Biochemist: The target is the tyrosine recombinase XerD from Alphaproteobacteria.

Target sequence: MRQARVLTEPELKRLLAVVAQRKHAARDRFALILSHLAGLRVGEIAGLILRDVFETNGGVREQLRVRASIAKGGHERVVFMSERLRREIIRYREAIPDFTGRELDAPLLLTQKRTAFSPNTLCQLMGQLYRDAGLDGASSHSGRRWFITQLAHSGVSPKVIMTLAGHRNMTTTQRYIDVRDDMMRAAVELL

Starting minibinder: MIKKIYKLVMQLIDFEDSGDKSMVSEIESYGDELMKKAKKQKNPEDIDEVSFLKSVLIEEKKQ

In silico complex, binder last:
Amino acid sequence: MRQARVLTEPELKRLLAVVAQRKHAARDRFALILSHLAGLRVGEIAGLILRDVFETNGGVREQLRVRASIAKGGHERVVFMSERLRREIIRYREAIPDFTGRELDAPLLLTQKRTAFSPNTLCQLMGQLYRDAGLDGASSHSGRRWFITQLAHSGVSPKVIMTLAGHRNMTTTQRYIDVRDDMMRAAVELL
Amino acid sequence: MIKKIYKLVMQLIDFEDSGDKSMVSEIESYGDELMKKAKKQKNPEDIDEVSFLKSVLIEEKKQ
């Protein structure tokens, strides 16, 4: 109905500070980071596994793969990761208990029961995080809208933004779009 | 003009994400408004961009 609000940079910093006080602070922070810095849909975030983000040796991948099985519309895509996002991934890795003992097919984000979130339960969690920070009108869509808004403010072309956002109804039109990998890589570094 | 084009981009992404068919009429009307303005200003870059975005809506409507 009403569109989710887009946070200002000070509001985002305040949100992350409030989240730092929670029992599952590292997980909750990282869910919000993925929403804002990778522009992922909540269902995509819920479905990520360690292998999507980390190499076999535990290193951070150059690119995040949104597998067809978790993507809206069933179309796999690659998300280019800014240096800012890669630093946040390292921060999260350092916060994972027994990281080296985990199977790469394990969920990236775990509930308190050590299971994957469903899209709905992650959506509910994100709503609670925004409410705890007093950010009425924000929801699980706010980070994705922030991602798009920041790229627009930086002058990134509409075609590049649509591609980075994973817009699935561009198959026929996509044949006429020349969006190169270097353009996408440069765009996300502006965040 | 560019701020209005980005508004259309956001509307198209929101429509795809939600699947809310009630958004179609507003998005279509806004795209038509932007095309009329771009043609009046005779700005070929804006015309091309709005034409692209209108074609995206056409594809989304087929779903």
């Amino acid at each position: 109905m009403r569109q989710a609000r887009v946070l200002t940079e000070p509001e985002l910093k305040r949100l992350l500070a409030v989240v730092a006080q929670r029992k599952h602070a590292a997980r909750d922070r990282f869910a919000l980071i993925l929403s804002h810095l990778a522009g992922l849909r909540v269902g995509e975030i819920a479905g990520l596994i360690l292998r999507d983000v980390f190499e076999t040796n535990g290193g951070v991948r150059e690119q995040l793969r949104v597998r067809a099985s978790i993507a809206k519309g069933g179309h796999e895509r690659v998300v280019f990761m800014s240096e800012r996002l890669r630093r946040e991934i390292i921060r999260y890795r350092e916060a994972i208990p027994d990281f080296t003992g985990r199977e790469l097919d394990a969920p990236l984000l775990l509930t308190q029961k050590r299971t994957a979130f469903s899209p709905n339960t992650l959506c509910q969690l994100m709503g609670q995080l925004y409410r705890d920070a007093g950010l009425d009108g924000a929801s699980s869509h706010s980070g994705r809208r922030w991602f798009i808004t920041q790229l627009a403010h930086s002058g990134v072309s509409p075609k590049v933004i649509m591609t980075l956002a994973g817009h699935r109804n561009m198959t026929t039109t996509q044949r006429y779009i020349d969006v190169r990998d270097d353009m996408m890589r440069a765009a996300v570094e502006l965040l | 003009m560019i701020k209005k084009i980005y508004k259309l981009v956001m509307q198209l992404i929101d429509f795809e994400d939600s699947g809310d068919k009630s958004m179609v009429s507003e998005i279509e009307s806004y795209g038509d408004e932007l095309m009329k303005k771009a043609k009046k200003q005779k700005n070929p870059e804006d015309i091309d961009e709005v034409s692209f975005l209108k074609s995206v809506l056409i594809e989304e409507k087929k779903q």

All structures and binding effects here are computed predictions, with no experimental measurements behind them.

What does E59→D do in the binder's third helix?

Structural biologist: It is predicted to be helpful and becomes the baseline. The shorter acid rests against target H167 instead of N169. Binder F52 gains contact with target M162, and binder V56 with target H167. That packing may outweigh the losses: binder E16's hydrogen bond to the target R168 backbone, and binder E60's hydrogen bond and packing with target H167.

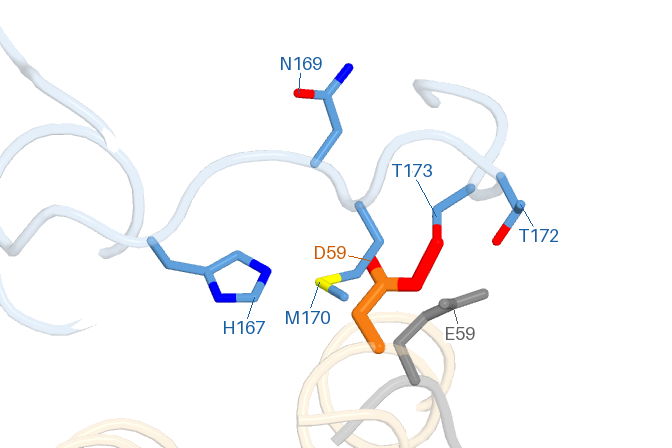
E59→D, with the old side chain gray, the new one orange, and target residues including H167 and N169 blue. These views use one predicted model apiece and draw its polar contacts as dashes; only those that persist from model to model count as bonds in the text.

Biochemist: What about D48→W, in the same helix?

Structural biologist: The predicted effect is strongly negative, so D48 stays. Aspartate forms a salt bridge with target K159, whereas tryptophan only grazes target R175. Binder F52 also loses contact with target Y176.

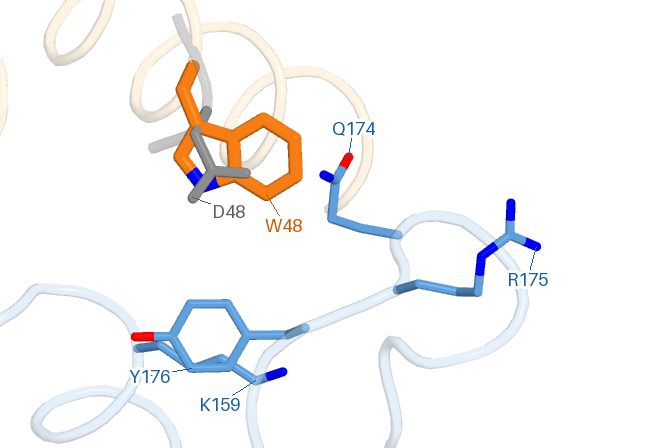
D48→W with target K159 and R175.

Biochemist: And D48→F?

Structural biologist: It is far inferior by the score. The ring does lie against target Y176, and binder D59 gains a hydrogen bond to target T172. Apparently neither makes up for the lost salt bridge and binder I5's lost contact with target P158.

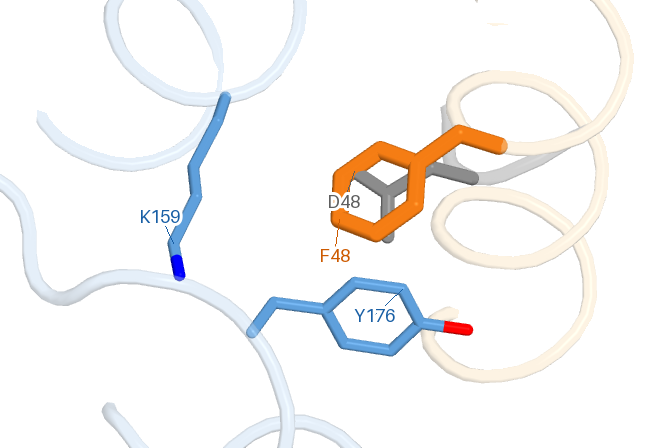
D48→F with target K159 and Y176.

Biochemist: How does S51→A fare, a turn further along?

Structural biologist: It is predicted to be harmless, but brings no gain and isn't kept. Serine only brushes target Y176 in this baseline, and alanine has no stable contact, so little seems to be lost.

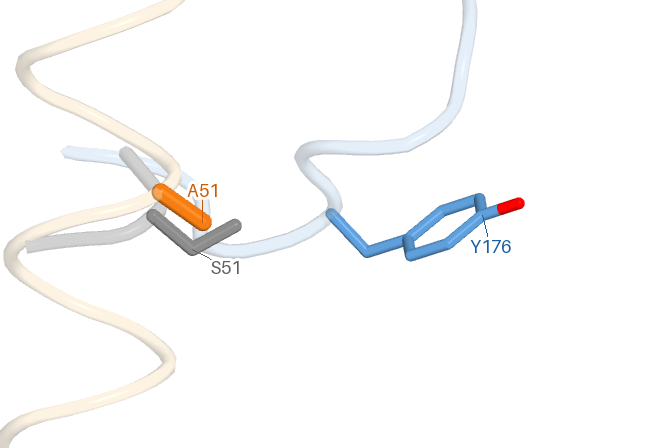
S51→A with target Y176.

Biochemist: What happens with nearby E49→Q?

Structural biologist: The predicted effect is neutral, and the baseline stands. Glutamate touches target P158 and K159, while the uncharged glutamine keeps only P158. This suggests the charge matters little here.

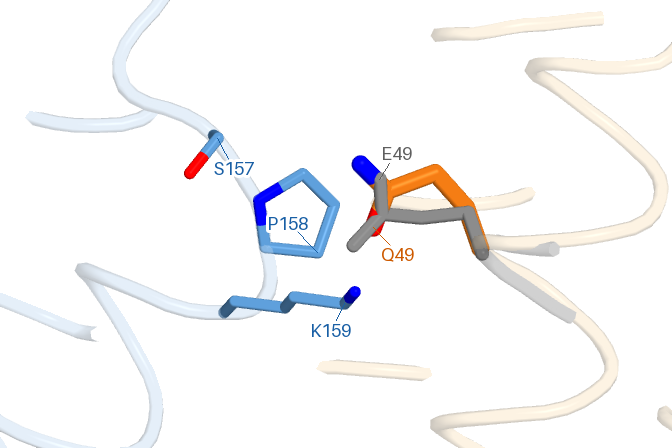
E49→Q with target P158 and K159.

Biochemist: In the first helix, what does E16→M do?

Structural biologist: This change is expected to help, and it joins D59 in the baseline. Glutamate only skims target R41, K72, G166 and H167, whereas methionine settles against G166 and H167. A flexible, nonpolar chain probably fits that loop surface better. Binder E60 also regains its hydrogen bond to target H167, though binder I5 leaves target P158.

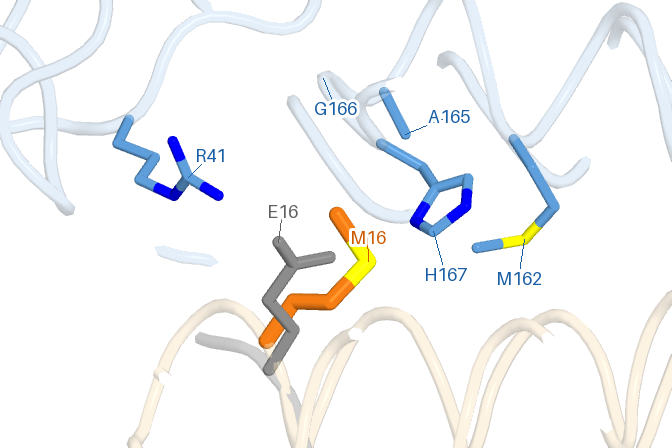
E16→M with target R41, G166 and H167.

Biochemist: And Y30→F, in the second helix?

Structural biologist: It is about level by the score and isn't adopted. Neither ring makes lasting contact with the target, so the hydroxyl has no evident role at the interface.

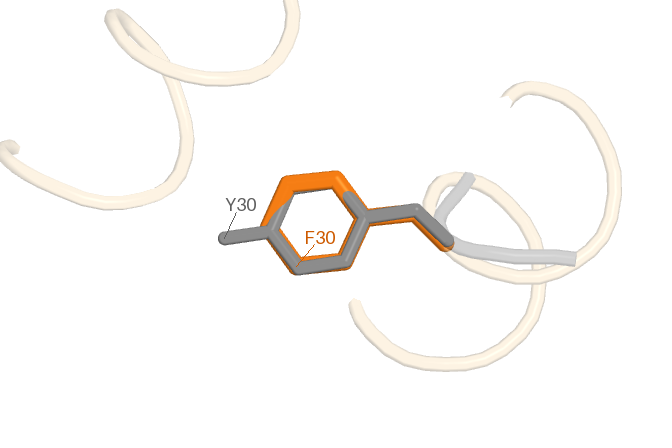
Y30→F, with no target residue close enough to draw.

Biochemist: Back in the first helix, what about D17→A?

Structural biologist: That is expected to hurt badly, so D17 remains. Aspartate nestles against target R41 and R144 and forms salt bridges with them. Alanine cannot pair with these positive charges. New hydrogen bonds from the backbones of binder A17 and M16 to target K72 seem a poor substitute, and binder I13 and S51 lose their respective links to target A165 and Y176.

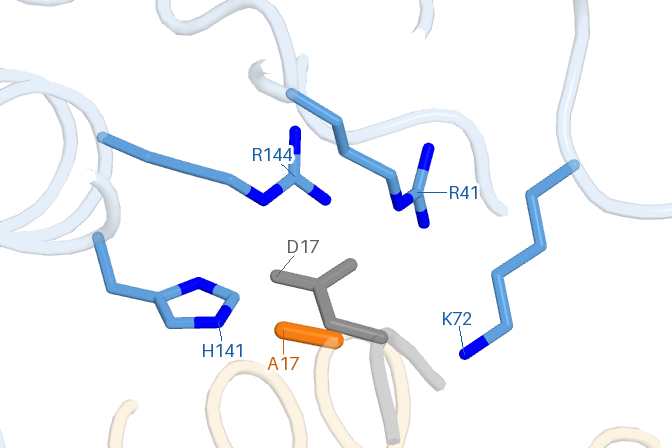
D17→A with target R41, K72 and R144.

Biochemist: What comes of G31→A, in the second helix?

Structural biologist: Essentially no effect is predicted, and glycine stays. Alanine generally suits a helix better, but neither residue engages the target here.

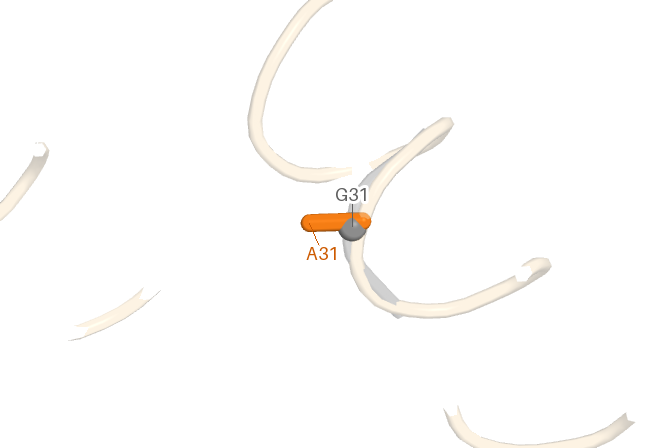
G31→A, with no target residue near enough to show.

Biochemist: The next step returns to the third helix with D59→Q. How does it compare?

Structural biologist: By the score it roughly ties, so D59 is retained. Both residues lie against target H167 and M170, and glutamine adds hydrogen bonds to the target backbone at R168 and M170. The contacts don't explain why those bring no gain.

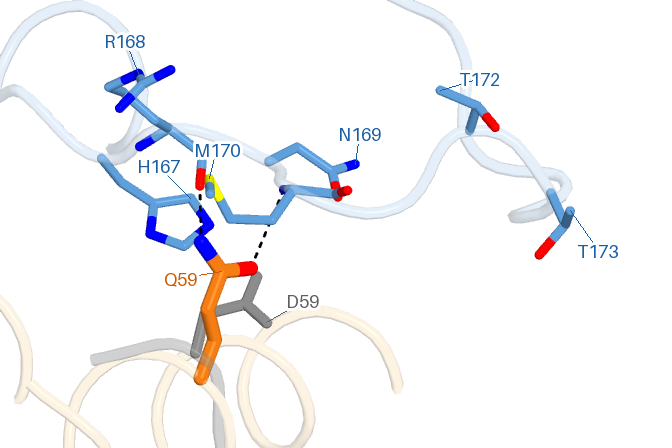
D59→Q with target H167, R168 and M170.

Biochemist: And E49→Q again, now with M16 in the binder?

Structural biologist: Once more it is predicted to be harmless, without being kept. Acid and amide both rest on target P158, a contact that needs no charge.

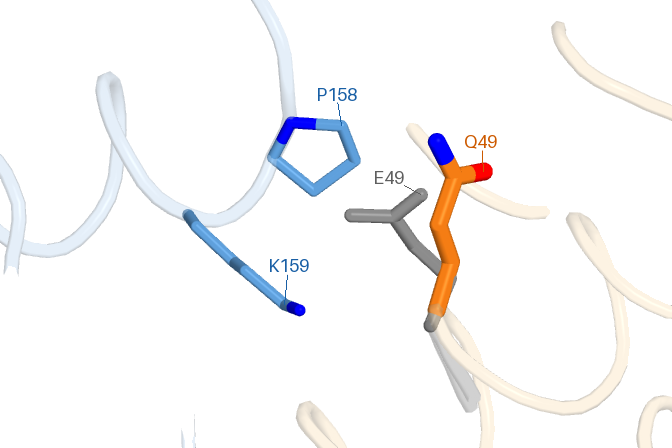
E49→Q with target P158 and K159.

Biochemist: What does V9→I do in the first helix?

Structural biologist: Its predicted effect is negligible, so valine stays. Isoleucine keeps target P158 and reaches I161, while binder F52 also gains target P158. However, binder Y6 loses its contact with both target residues and its hydrogen bond to the target V156 backbone. The gains and losses plausibly cancel.

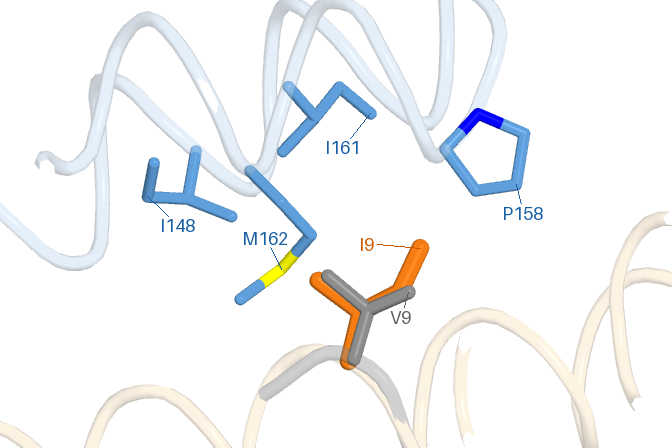
V9→I with target P158 and I161.

Biochemist: How about D48→V, in the third helix?

Structural biologist: It is predicted to be harmful. Valine gives up the salt bridge to target K159 and finds no stable partner. Binder S51 and F52 also lose their hold on target Y176.

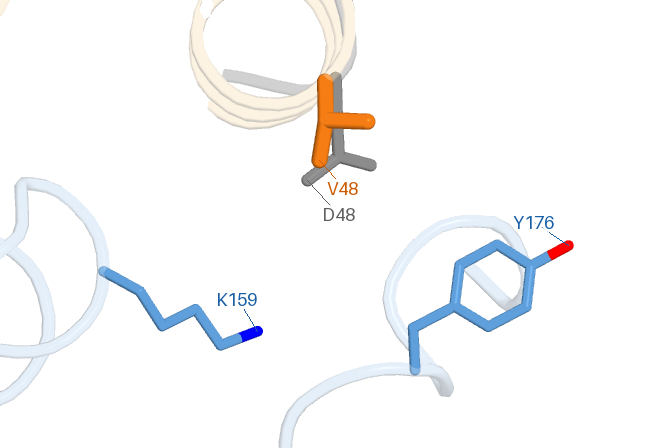
D48→V with target K159 and Y176.

Biochemist: And D48→L?

Structural biologist: That is also inferior by the score. Leucine merely grazes target Y176. Every replacement tried here, aromatic or aliphatic, removes the pairing with target K159, making the lost charge the likeliest common cause.

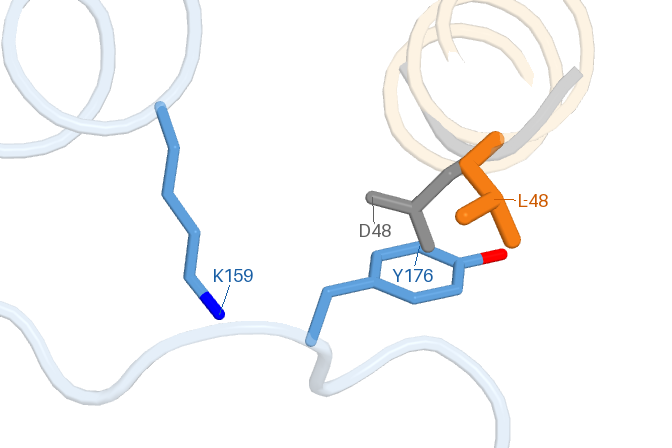
D48→L with target K159 and Y176.

Biochemist: What happens with L12→W, in the first helix?

Structural biologist: A large negative effect is predicted, and leucine stays. Tryptophan presses against target M162, which leucine only brushes. The contacts don't account for the drop, though the bulky ring may be hard to accommodate.

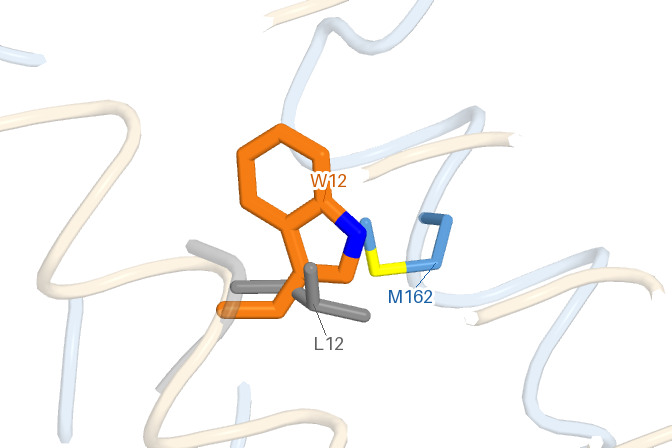
L12→W with target M162.

Biochemist: And S51→Y, in the third helix?

Structural biologist: It is expected neither to help nor to hurt, and isn't carried forward. In this baseline serine hydrogen-bonds to target Y176, while tyrosine makes no persistent contact. That bond therefore looks dispensable.

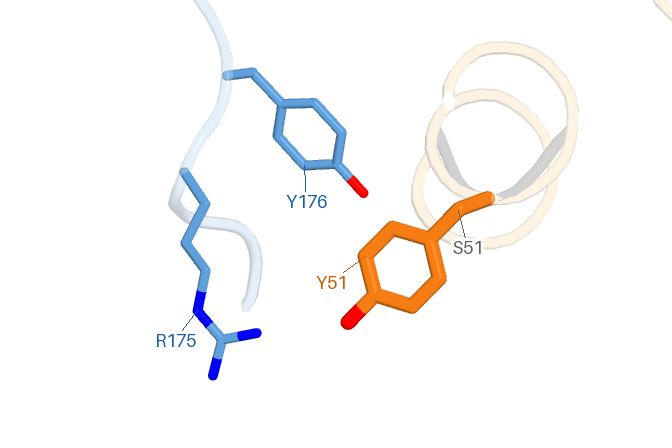
S51→Y with target R175 and Y176.

Biochemist: What about M16→W, in the first helix?

Structural biologist: It is predicted to be very harmful. Tryptophan keeps methionine's contacts with target G166 and H167 and adds A165. But in the binder's third helix, S51, L53 and D59 lose their links to target Y176, M162 and H167, respectively. The rigid ring may disturb how that helix sits.

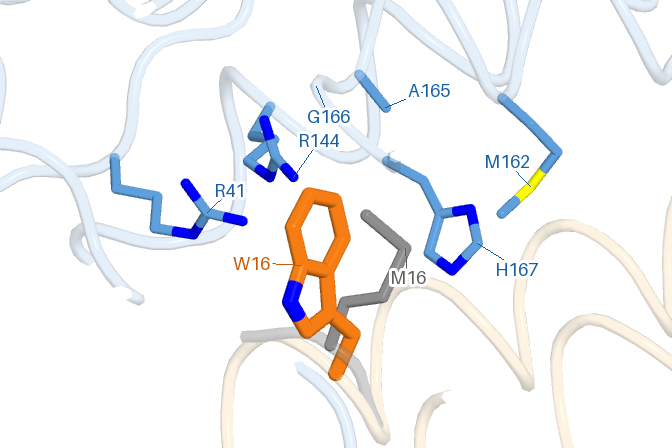
M16→W with target M162, A165, G166 and H167.

Biochemist: Which design comes out best overall?

Structural biologist: The one carrying E59→D and E16→M. It is far superior to the start by the score, and its interface is predicted with confidence.

Final sequence: MIKKIYKLVMQLIDFMDSGDKSMVSEIESYGDELMKKAKKQKNPEDIDEVSFLKSVLIDEKKQ

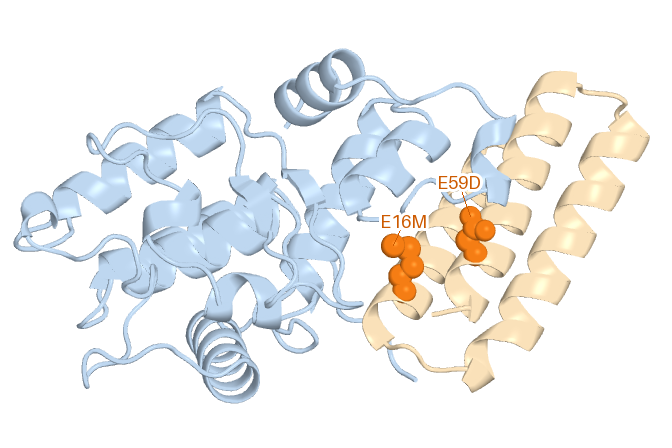
The final complex, with the target pale blue, the binder pale orange, and the changed side chains M16 and D59 as orange spheres.

Biochemist: So what does this target want from a binder?

Structural biologist: The predictions favor acids facing its basic residues: binder D17 for target R41 and R144, and binder D48 for target K159. Binder D14 similarly pairs with target R145, though no step tests it.

The modelled interface also has a largely nonpolar core. Binder Y6, V9, M10 and I13 cover target I148, A152, P158, I161, M162 and A165, while binder F52 and L53 meet target M162. Of those binder positions only 9 is varied, and it accepts either valine or isoleucine.

Around target H167, the predictions favor flexible methionine at binder position 16 and aspartate at 59, where glutamine does about as well. Binder V56 and E60 complete that patch. Binder positions 30, 31, 49 and 51 tolerate the changes tried without benefiting.

The predictions argue against swapping binder D17 or D48 for nonpolar residues, and against tryptophan at binder positions 12 or 16, even though it touches more of the target there.